# Fitting a nanobody to an acidic patch on gamma-glutamylcyclotransferase

A surface crowded with carboxylates is awkward to bind. Water solvates those groups well, so a binder that covers them has to compensate with salt bridges and hydrogen bonds while also fitting the nonpolar side chains nearby. That is the problem a nanobody (VHH) faces at this site on gamma-glutamylcyclotransferase from a Vulcanimicrobiota bacterium. Every structure and every effect on binding described here comes from computation, not experiment.

The target sequence is: MAASSAAFVDSVFVYGLLKRGFSLHHHMAQGVFAGTATVQGALCSVGQYPGLVEGAGMVRGEVYRFADIAIALEVLDEIEEYDPSNPEQSEFVRRVRPATFDADKRVVQAWCYVYNRDTKGLAPIKPGVWEQPSP

The starting nanobody is: EVQLVESGGGLVQAGGSLRLSCAASGRSISDYTVGWFRQAPGKERTFVARIGSIRGSTYYADSVKGRFTISRDNAKNTVYLQMNSLKPEDTAIYYCAAKDISLGIVKYAYWGQGTQVTVSS

Here is the predicted structure of the unmutated complex.
């Protein structure tokens, strides 16, 4: 499926607490689970949650499609604590990244929340998968 | 419903400090993004600072950055605004307000009654 640079992006890739079985997953209830997928990058531990950063590796997560992506992003921006009017102050920022589905290797453009702070001193999460943490 | 009560306002000289409190009741403050807003006489209410419920990320208006600090104490069910290096232009009624992100609400739906801060030169 080809898309132009101005294409409408209605998919969201999640790799942390919004995944199935994690504490914030209920906020994905208005989305349709599209499948497990990977994006290029690396994970770092940022306290009690992971952060997606630039890197050559692969990060494993889940893709959800939303019928009203504008409303979904308003909610998810609040969950991720991203302020689009003040991105420099935001710990996470919203970016579009290609996500590759595990099942068929199909690629979709998806919104991701990427870590926007200095990564010096942060522990890497080498498998690129956030595991279920204890509360 | 969550109810919010501000306190800690008063009269202070320029350069001084105050700490405002926003005490919540009815519900846990940990379920909410909490913001501070202020309204100077004859002006519209403007944003001051906010703290997120999940990550605790803080955001500040440019006019207060470096001088004000927002924080939360979930055990006391209270959000604080520490105001340092106060200036006469900080004079306003300060309101706290909450968004309930656990229900997907993106607007500040719950507001306190406000506390007056007056900074004299």
């Amino acid at each position: 499926m080809a898309a132009s640079s101005a294409a409408f992006v209605d998919s969201v890739f999640v790799y942390g607490l919004l995944k199935r079985g994690f504490s914030l997953h209920h906020h994905m209830a208005q989305g349709v689970f599209a499948g497990t997928a990977t994006v290029q990058g690396a994970l770092c531990s940022v306290g009690q949650y992971p952060g997606l950063v630039e890197g050559a590796g692969m990060v494993r997560g889940e893709v959800y499609r939303f019928a009203d992506i504008a409303i979904a992003l308003e909610v998810l921006d609040e969950i991720e604590e991203y302020d689009p009017s003040n991105p420099e102050q935001s710990e996470f920022v919203r970016r579009v990244r290609p996500a590759t589905f595990d099942a068929d290797k199909r690629v979709v453009q998806a919104w991701c929340y990427v870590y926007n702070r200095d990564t010096k001193g942060l522990a890497p999460i080498k498998p690129g998968v956030w595991e279920q943490p204890s509360p | 419903e969550v109810q919010l009560v501000e306190s800690g306002g008063g009269l202070v000289q320029a350069g001084g400090s105050l700490r405002l409190s926003c005490a919540a009741s009815g519900r846990s403050i940990s379920d909410y993004t909490v913001g501070w807003f202020r309204q100077a006489p004859g002006k519209e209410r403007t944003f001051v600072a906010r703290i997120g419920s999940i990550r605790g990320s803080t955001y500040y208006a440019d006019s207060v950055k470096g001088r004000f600090t927002i924080s939360r104490d979930n055990a006391k069910n209270t959000v604080y605004l520490q105001m340092n290096s106060l200036k006469p232009e900080d004079t306003a009624i300060y309101y706290c307000a909450a968004k309930d992100i656990s229900l997907g609400i993106v607007k500040y739906a719950y507001w306190g009654q406000g506390t007056q801060v007056t900074v004299s030169s």

Numbering is sequential along each chain and follows no antibody scheme.

In the starting model, the binder's CDR2 backbone, from Ser53 to Ser57, hydrogen bonds to target Glu81. CDR3 lies against a helical stretch of the target that includes Val75, Glu78 and Ile79. Each candidate is built on the best design so far.

## CDR2 around target Glu80 and Glu81

The first candidate changes binder Arg55 to Met and Gly104 to Asp, and predicted affinity falls. Arg55 starts out forming a salt bridge with target Glu80, hydrogen bonding to that residue's backbone and resting against target Tyr49 and Phe92. Gly104 only grazes target Val75. Methionine lacks arginine's charge and side-chain donors, while aspartate brings negative charge toward an acidic surface. Either could be costly, but the candidate cannot be placed reliably enough to inspect its contacts.

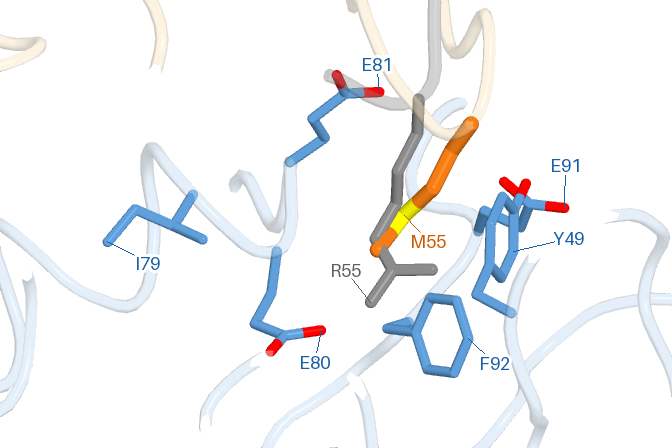
Binder Arg55 to Met near target Tyr49, Glu80, Glu81 and Phe92, with the old side chain gray, the new one orange and target residues blue. These views use one predicted model apiece and draw its polar contacts as dashes; a bond that most other predictions lack is treated as absent in the text.

With binder Arg55 to Glu and Tyr59 to Arg, computed binding goes down sharply. The original Tyr59 hydrogen bonds to target Ser90 and the Glu81 backbone, and lies against Asp83 and Gln89. The new contacts are uncertain, though a glutamate at 55 would plausibly repel target Glu80. The pair does not reveal how much each substitution matters.

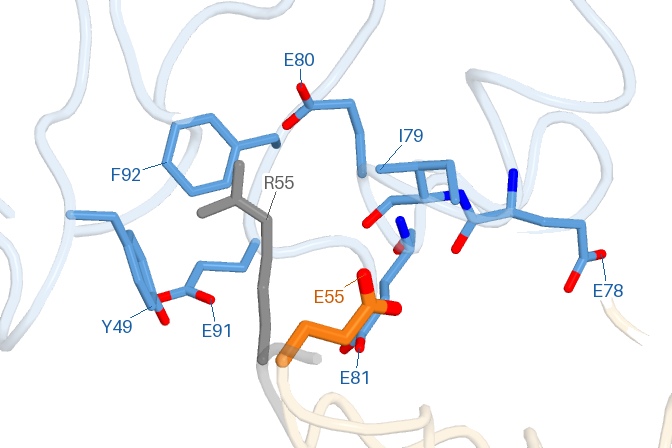
Binder Arg55 to Glu, overlaid on the earlier design's pose, beside target Glu80, Glu81 and Glu91.

Pairing Arg55 to Trp with Tyr59 to Asp in the binder is strongly disfavored by the calculation. Tryptophan could in principle meet the target's aromatic rings, but it cannot replace a salt bridge, and aspartate puts an acid where tyrosine touches target Asp83. These are chemical inferences, since no dependable bound structure emerges.

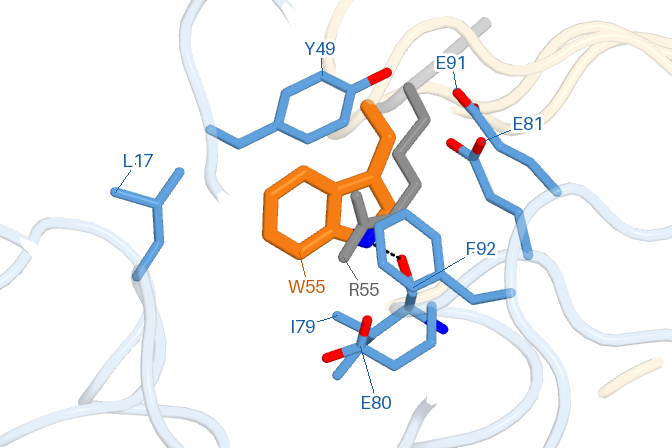
Binder Arg55 to Trp among target Leu17, Tyr49, Glu80 and Phe92.

Next come binder Arg55 to Gly and Ile101 to Tyr, and predicted affinity falls steeply. Glycine removes the side chain that reaches target Glu80, while tyrosine adds bulk where Ile101 meets target Ile79. The binder's position is again unresolved, so whether that ring fits remains open.

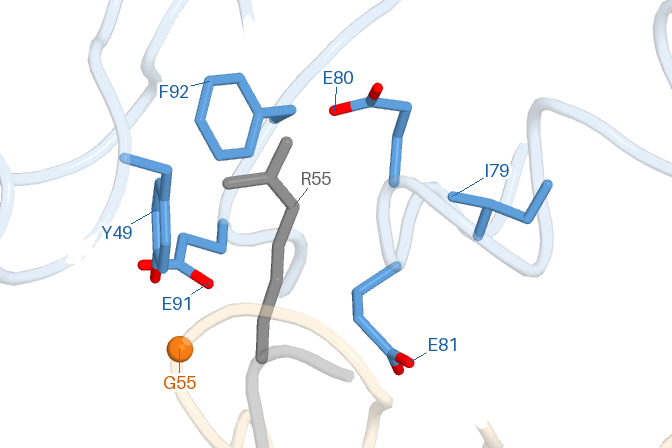
Binder Arg55 to Gly, from the paired substitution, with target Tyr49, Ile79, Glu80 and Phe92.

On its own, binder Arg55 to Gly is computed to be highly unfavorable. Losing this one side chain is enough to leave the complex without a trustworthy model. Its combination of charge pairing, hydrogen bonding and aromatic contact probably anchors CDR2, although glycine may also loosen the loop.

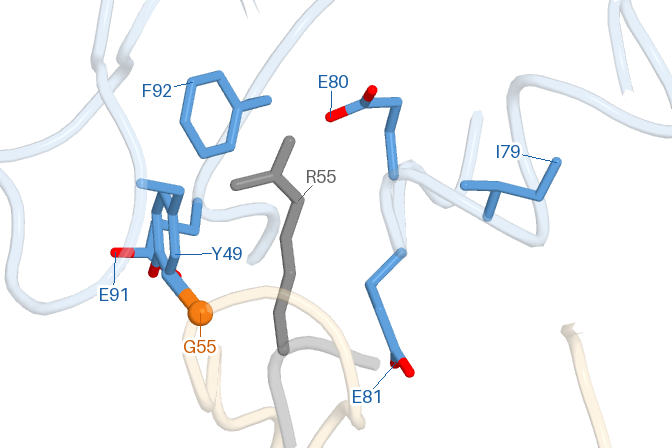
Binder Arg55 to Gly alone, beside target Tyr49, Glu80, Glu81 and Phe92.

Changing binder Gly56 to Ile and Tyr59 to Arg is expected to reduce affinity. Gly56 belongs to the backbone stretch that holds target Glu81, and a β-branched residue might distort it. Replacing Tyr59 also removes a hydrogen-bonding hydroxyl. The modelled placement is too uncertain to support either explanation, and the starting nanobody remains the best design so far.

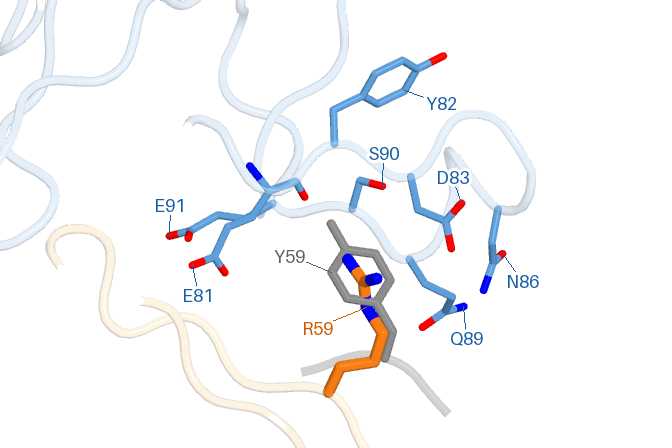
Binder Tyr59 to Arg near target Glu81, Asp83, Gln89 and Ser90.

## The CDR2 turn and the neighboring CDR3 positions

When binder Ile54 to Leu is combined with Lys99 to Leu, predicted affinity rises. Leu54 keeps the contact with target Leu24 and the backbone hydrogen bond to Glu81, but touches Tyr49 in place of Ile79. Leu99 gives up lysine's salt bridge with target Glu78 while staying against that residue.

Leucine's branching may suit the nonpolar patch better at 54, and the lost salt bridge may have barely repaid the cost of shedding water. Neither substitution is isolated here, and both are carried forward.

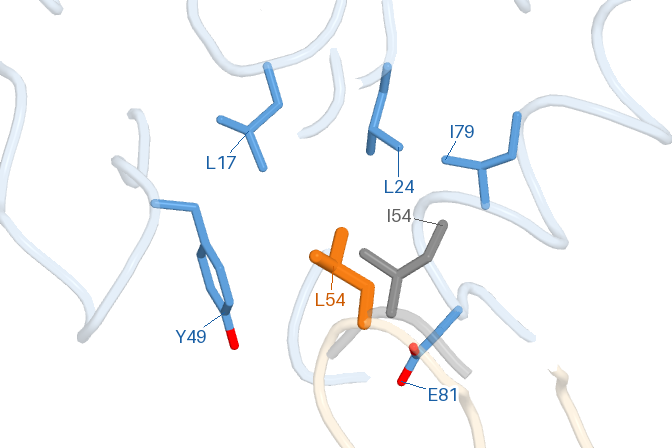
Binder Ile54 to Leu among target Leu24, Tyr49, Ile79 and Glu81.

Binder Gly56 to Arg leaves computed binding about the same. Glycine's backbone hydrogen bond to target Glu81 gives way to a glancing contact, and the arginine finds no salt bridge. Simply adding positive charge near this acidic site appears to be insufficient, and the substitution is not kept.

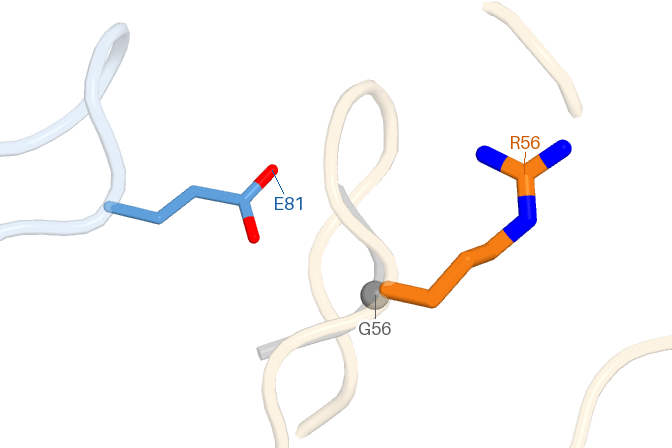
Binder Gly56 to Arg beside target Glu81.

The next candidate takes binder Asp31 to Ser and Leu54 back to Ile, a combination computed to be unfavorable. Position 31, in CDR1, has no persistent target contact with either side chain. Ile54 returns from target Tyr49 to Ile79, and a salt bridge appears between binder Arg50 and target Asp83. The result is consistent with a preference for leucine at 54, though an indirect effect from position 31 is possible. Asp31 and Leu54 stay.

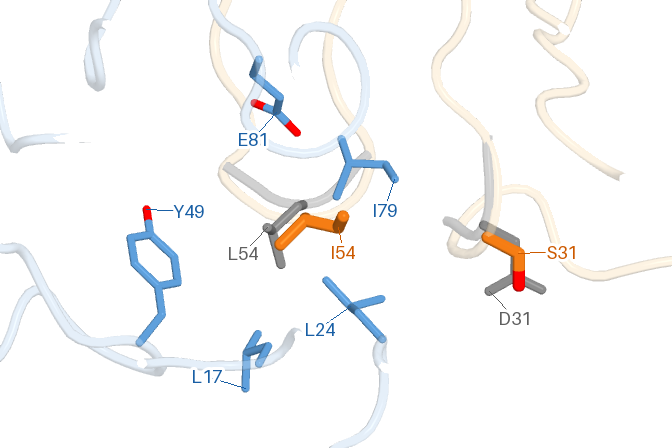
Binder Leu54 to Ile and Asp31 to Ser, with target Leu24, Tyr49 and Ile79.

Binder Gly56 to Gln together with Ser102 to Glu is favored by the calculation. Gln56 preserves the backbone hydrogen bond to target Glu81, and position 102 makes no lasting target contact before or after. Elsewhere, binder Ile101 gains a contact with target Val75. A shift in loop conformation is conceivable, but the substituted residues' own contacts do not explain the gain. This candidate becomes the best design so far.

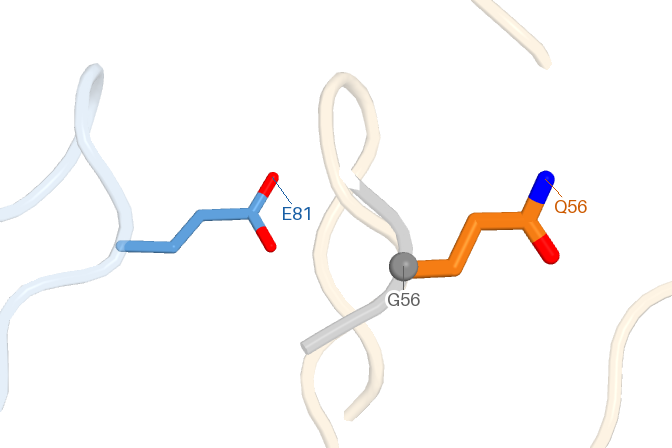
Binder Gly56 to Gln beside target Glu81.

## The target helix and the loop through Asp83

With binder Arg50 to Val and Ile101 to Val, computed binding goes down by a large margin. In the best design so far, Arg50 forms a salt bridge with target Glu78, and Ile101 sits against target Val75 and Ile79. Valine removes the charge at one position and shortens the nonpolar reach at the other. Both losses could matter, but there is no reliable structure of this candidate to check.

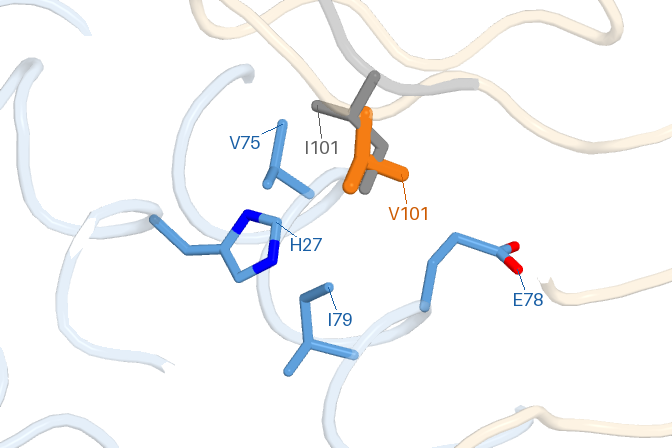
Binder Ile101 to Val near target His27, Val75, Glu78 and Ile79.

Combining binder Ser57 to Leu with Tyr59 to Arg is expected to reduce affinity. Leu57 still touches target Glu81 and holds it through the backbone, but serine's side-chain hydrogen bond is gone. Arg59 exchanges tyrosine's hydrogen bond to the Glu81 backbone for a salt bridge with target Asp83, and binder Arg55 gains one with target Glu91. The added ion pairs do not rescue the candidate, perhaps because covering Glu81 while withdrawing a donor is expensive.

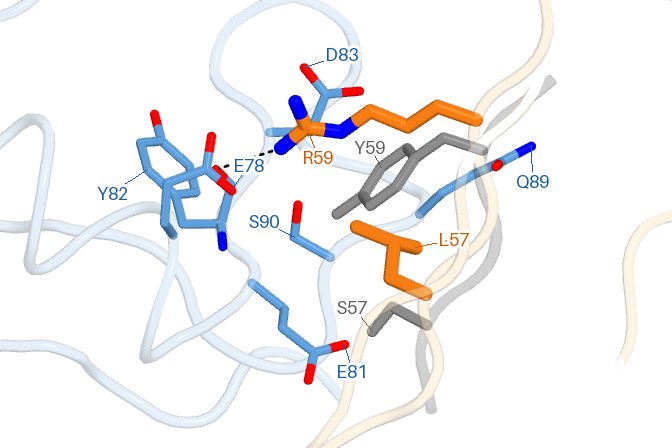
Binder Tyr59 to Arg and Ser57 to Leu around target Glu81, Tyr82 and Asp83.

Binder Arg55 to Lys plus Ser57 to Ala is computed to be very unfavorable. Lysine retains the charge but lacks the flat, multi-donor guanidinium group of the arginine that engages target Glu80. Alanine deletes the hydroxyl that bonds to target Glu81. With no credible bound arrangement and two simultaneous changes, the loss cannot be assigned to either, but even conservative substitutions look risky here.

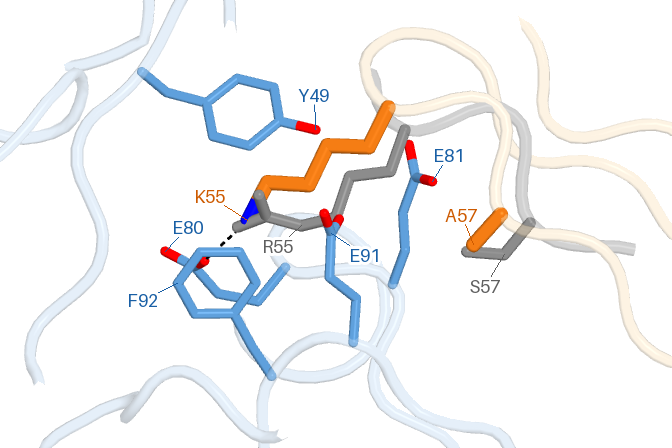
Binder Arg55 to Lys and Ser57 to Ala with target Tyr49, Glu80, Glu81 and Phe92.

Changing binder Ile101 to Pro makes predicted affinity fall. Proline stays against target Ile79 but loses Val75. New contacts appear elsewhere: binder Thr33 and Glu102 hydrogen bond to target Glu78 and His26, respectively, and binder Tyr59 touches target Asn86. They apparently fail to offset the reduced nonpolar contact or proline's constraint on the backbone, so Ile101 stays.

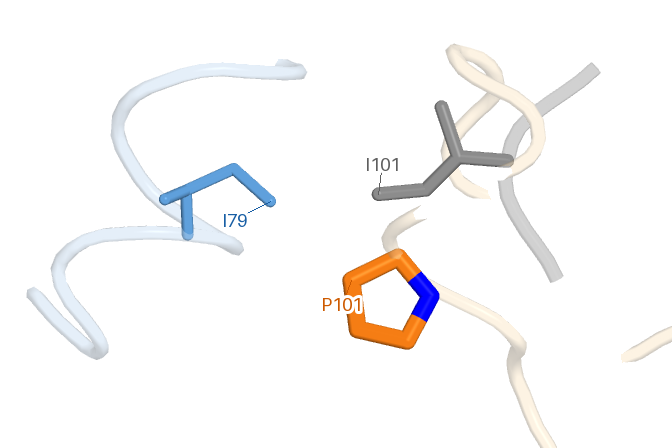
Binder Ile101 to Pro beside target Ile79, with the earlier binder overlaid on the new pose.

Made alone, binder Tyr59 to Arg is expected to enhance affinity. The hydrogen bond to the target's Glu81 backbone is lost, but arginine keeps the contact with target Asp83 and adds a salt bridge to it. The substitution is carried forward.

The earlier candidate with Ser57 to Leu differs from this one only at position 57, which points to that leucine as the liability. A useful substitution can be masked by its partner.

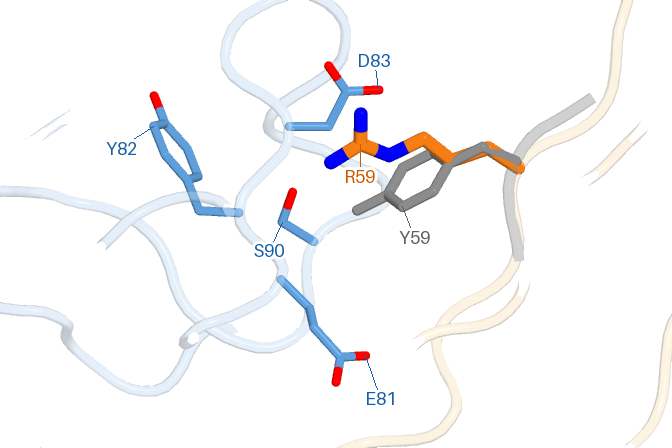
Binder Tyr59 to Arg with target Glu81, Tyr82, Asp83 and Ser90.

For binder Leu99 to Ala, computed binding goes down sharply. Leucine rests against target Glu78, whereas alanine makes no sustained contact, and binder Val106 also loses its contact with target Val75. Both lysine and leucine reach Glu78, so side-chain bulk at 99 probably helps seat CDR3 against the helix. Leu99 is retained.

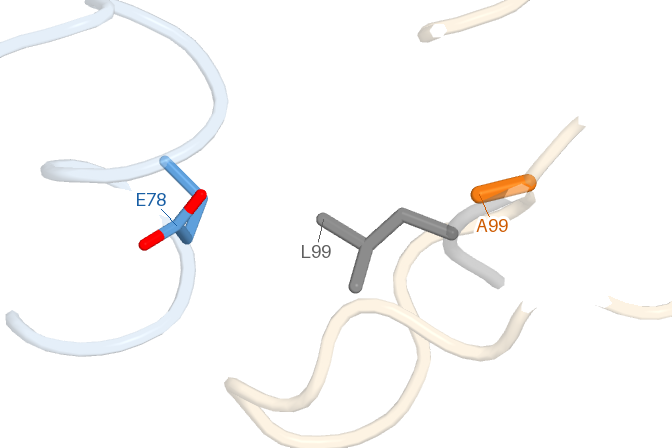
Binder Leu99 to Ala beside target Glu78.

## The interface as a whole

The best design overall carries Ile54 to Leu, Gly56 to Gln, Tyr59 to Arg, Lys99 to Leu and Ser102 to Glu. Its computed binding is far better than that of the starting nanobody, and its interface is predicted with moderate confidence.

Its sequence is: EVQLVESGGGLVQAGGSLRLSCAASGRSISDYTVGWFRQAPGKERTFVARIGSLRQSTRYADSVKGRFTISRDNAKNTVYLQMNSLKPEDTAIYYCAALDIELGIVKYAYWGQGTQVTVSS

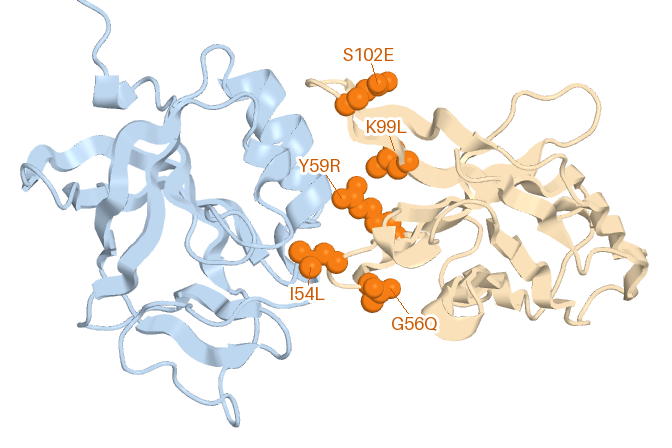
The whole final complex, with the target pale blue, the binder pale orange and side chains that differ from the start shown as orange spheres.

The predictions favor positive charges that have specific partners: binder Arg55 with target Glu80, Arg59 with Asp83 and, on less direct evidence, Arg50 with Glu78. Arg55 also lies against target Tyr49 and Phe92, and every candidate that replaces it is disfavored. Around target Glu81, the favored arrangement combines CDR2 backbone hydrogen bonds with a small hydroxyl side chain at binder position 57.

The nonpolar contacts appear to need sufficient reach, with binder Leu54 against target Leu24 and Tyr49, Leu99 against Glu78, and Ile101 and Val106 against Val75. Binder Gln56 and Glu102 are supported only as a pair.

Against this target, the calculations argue for avoiding acids at binder positions 55 and 59 (though these appear only in paired substitutions), leucine at 57, alanine at 99 and proline at 101. What they favor is well-placed arginines and hydrogen-bond donors for the carboxylates, with full-sized aliphatic side chains alongside.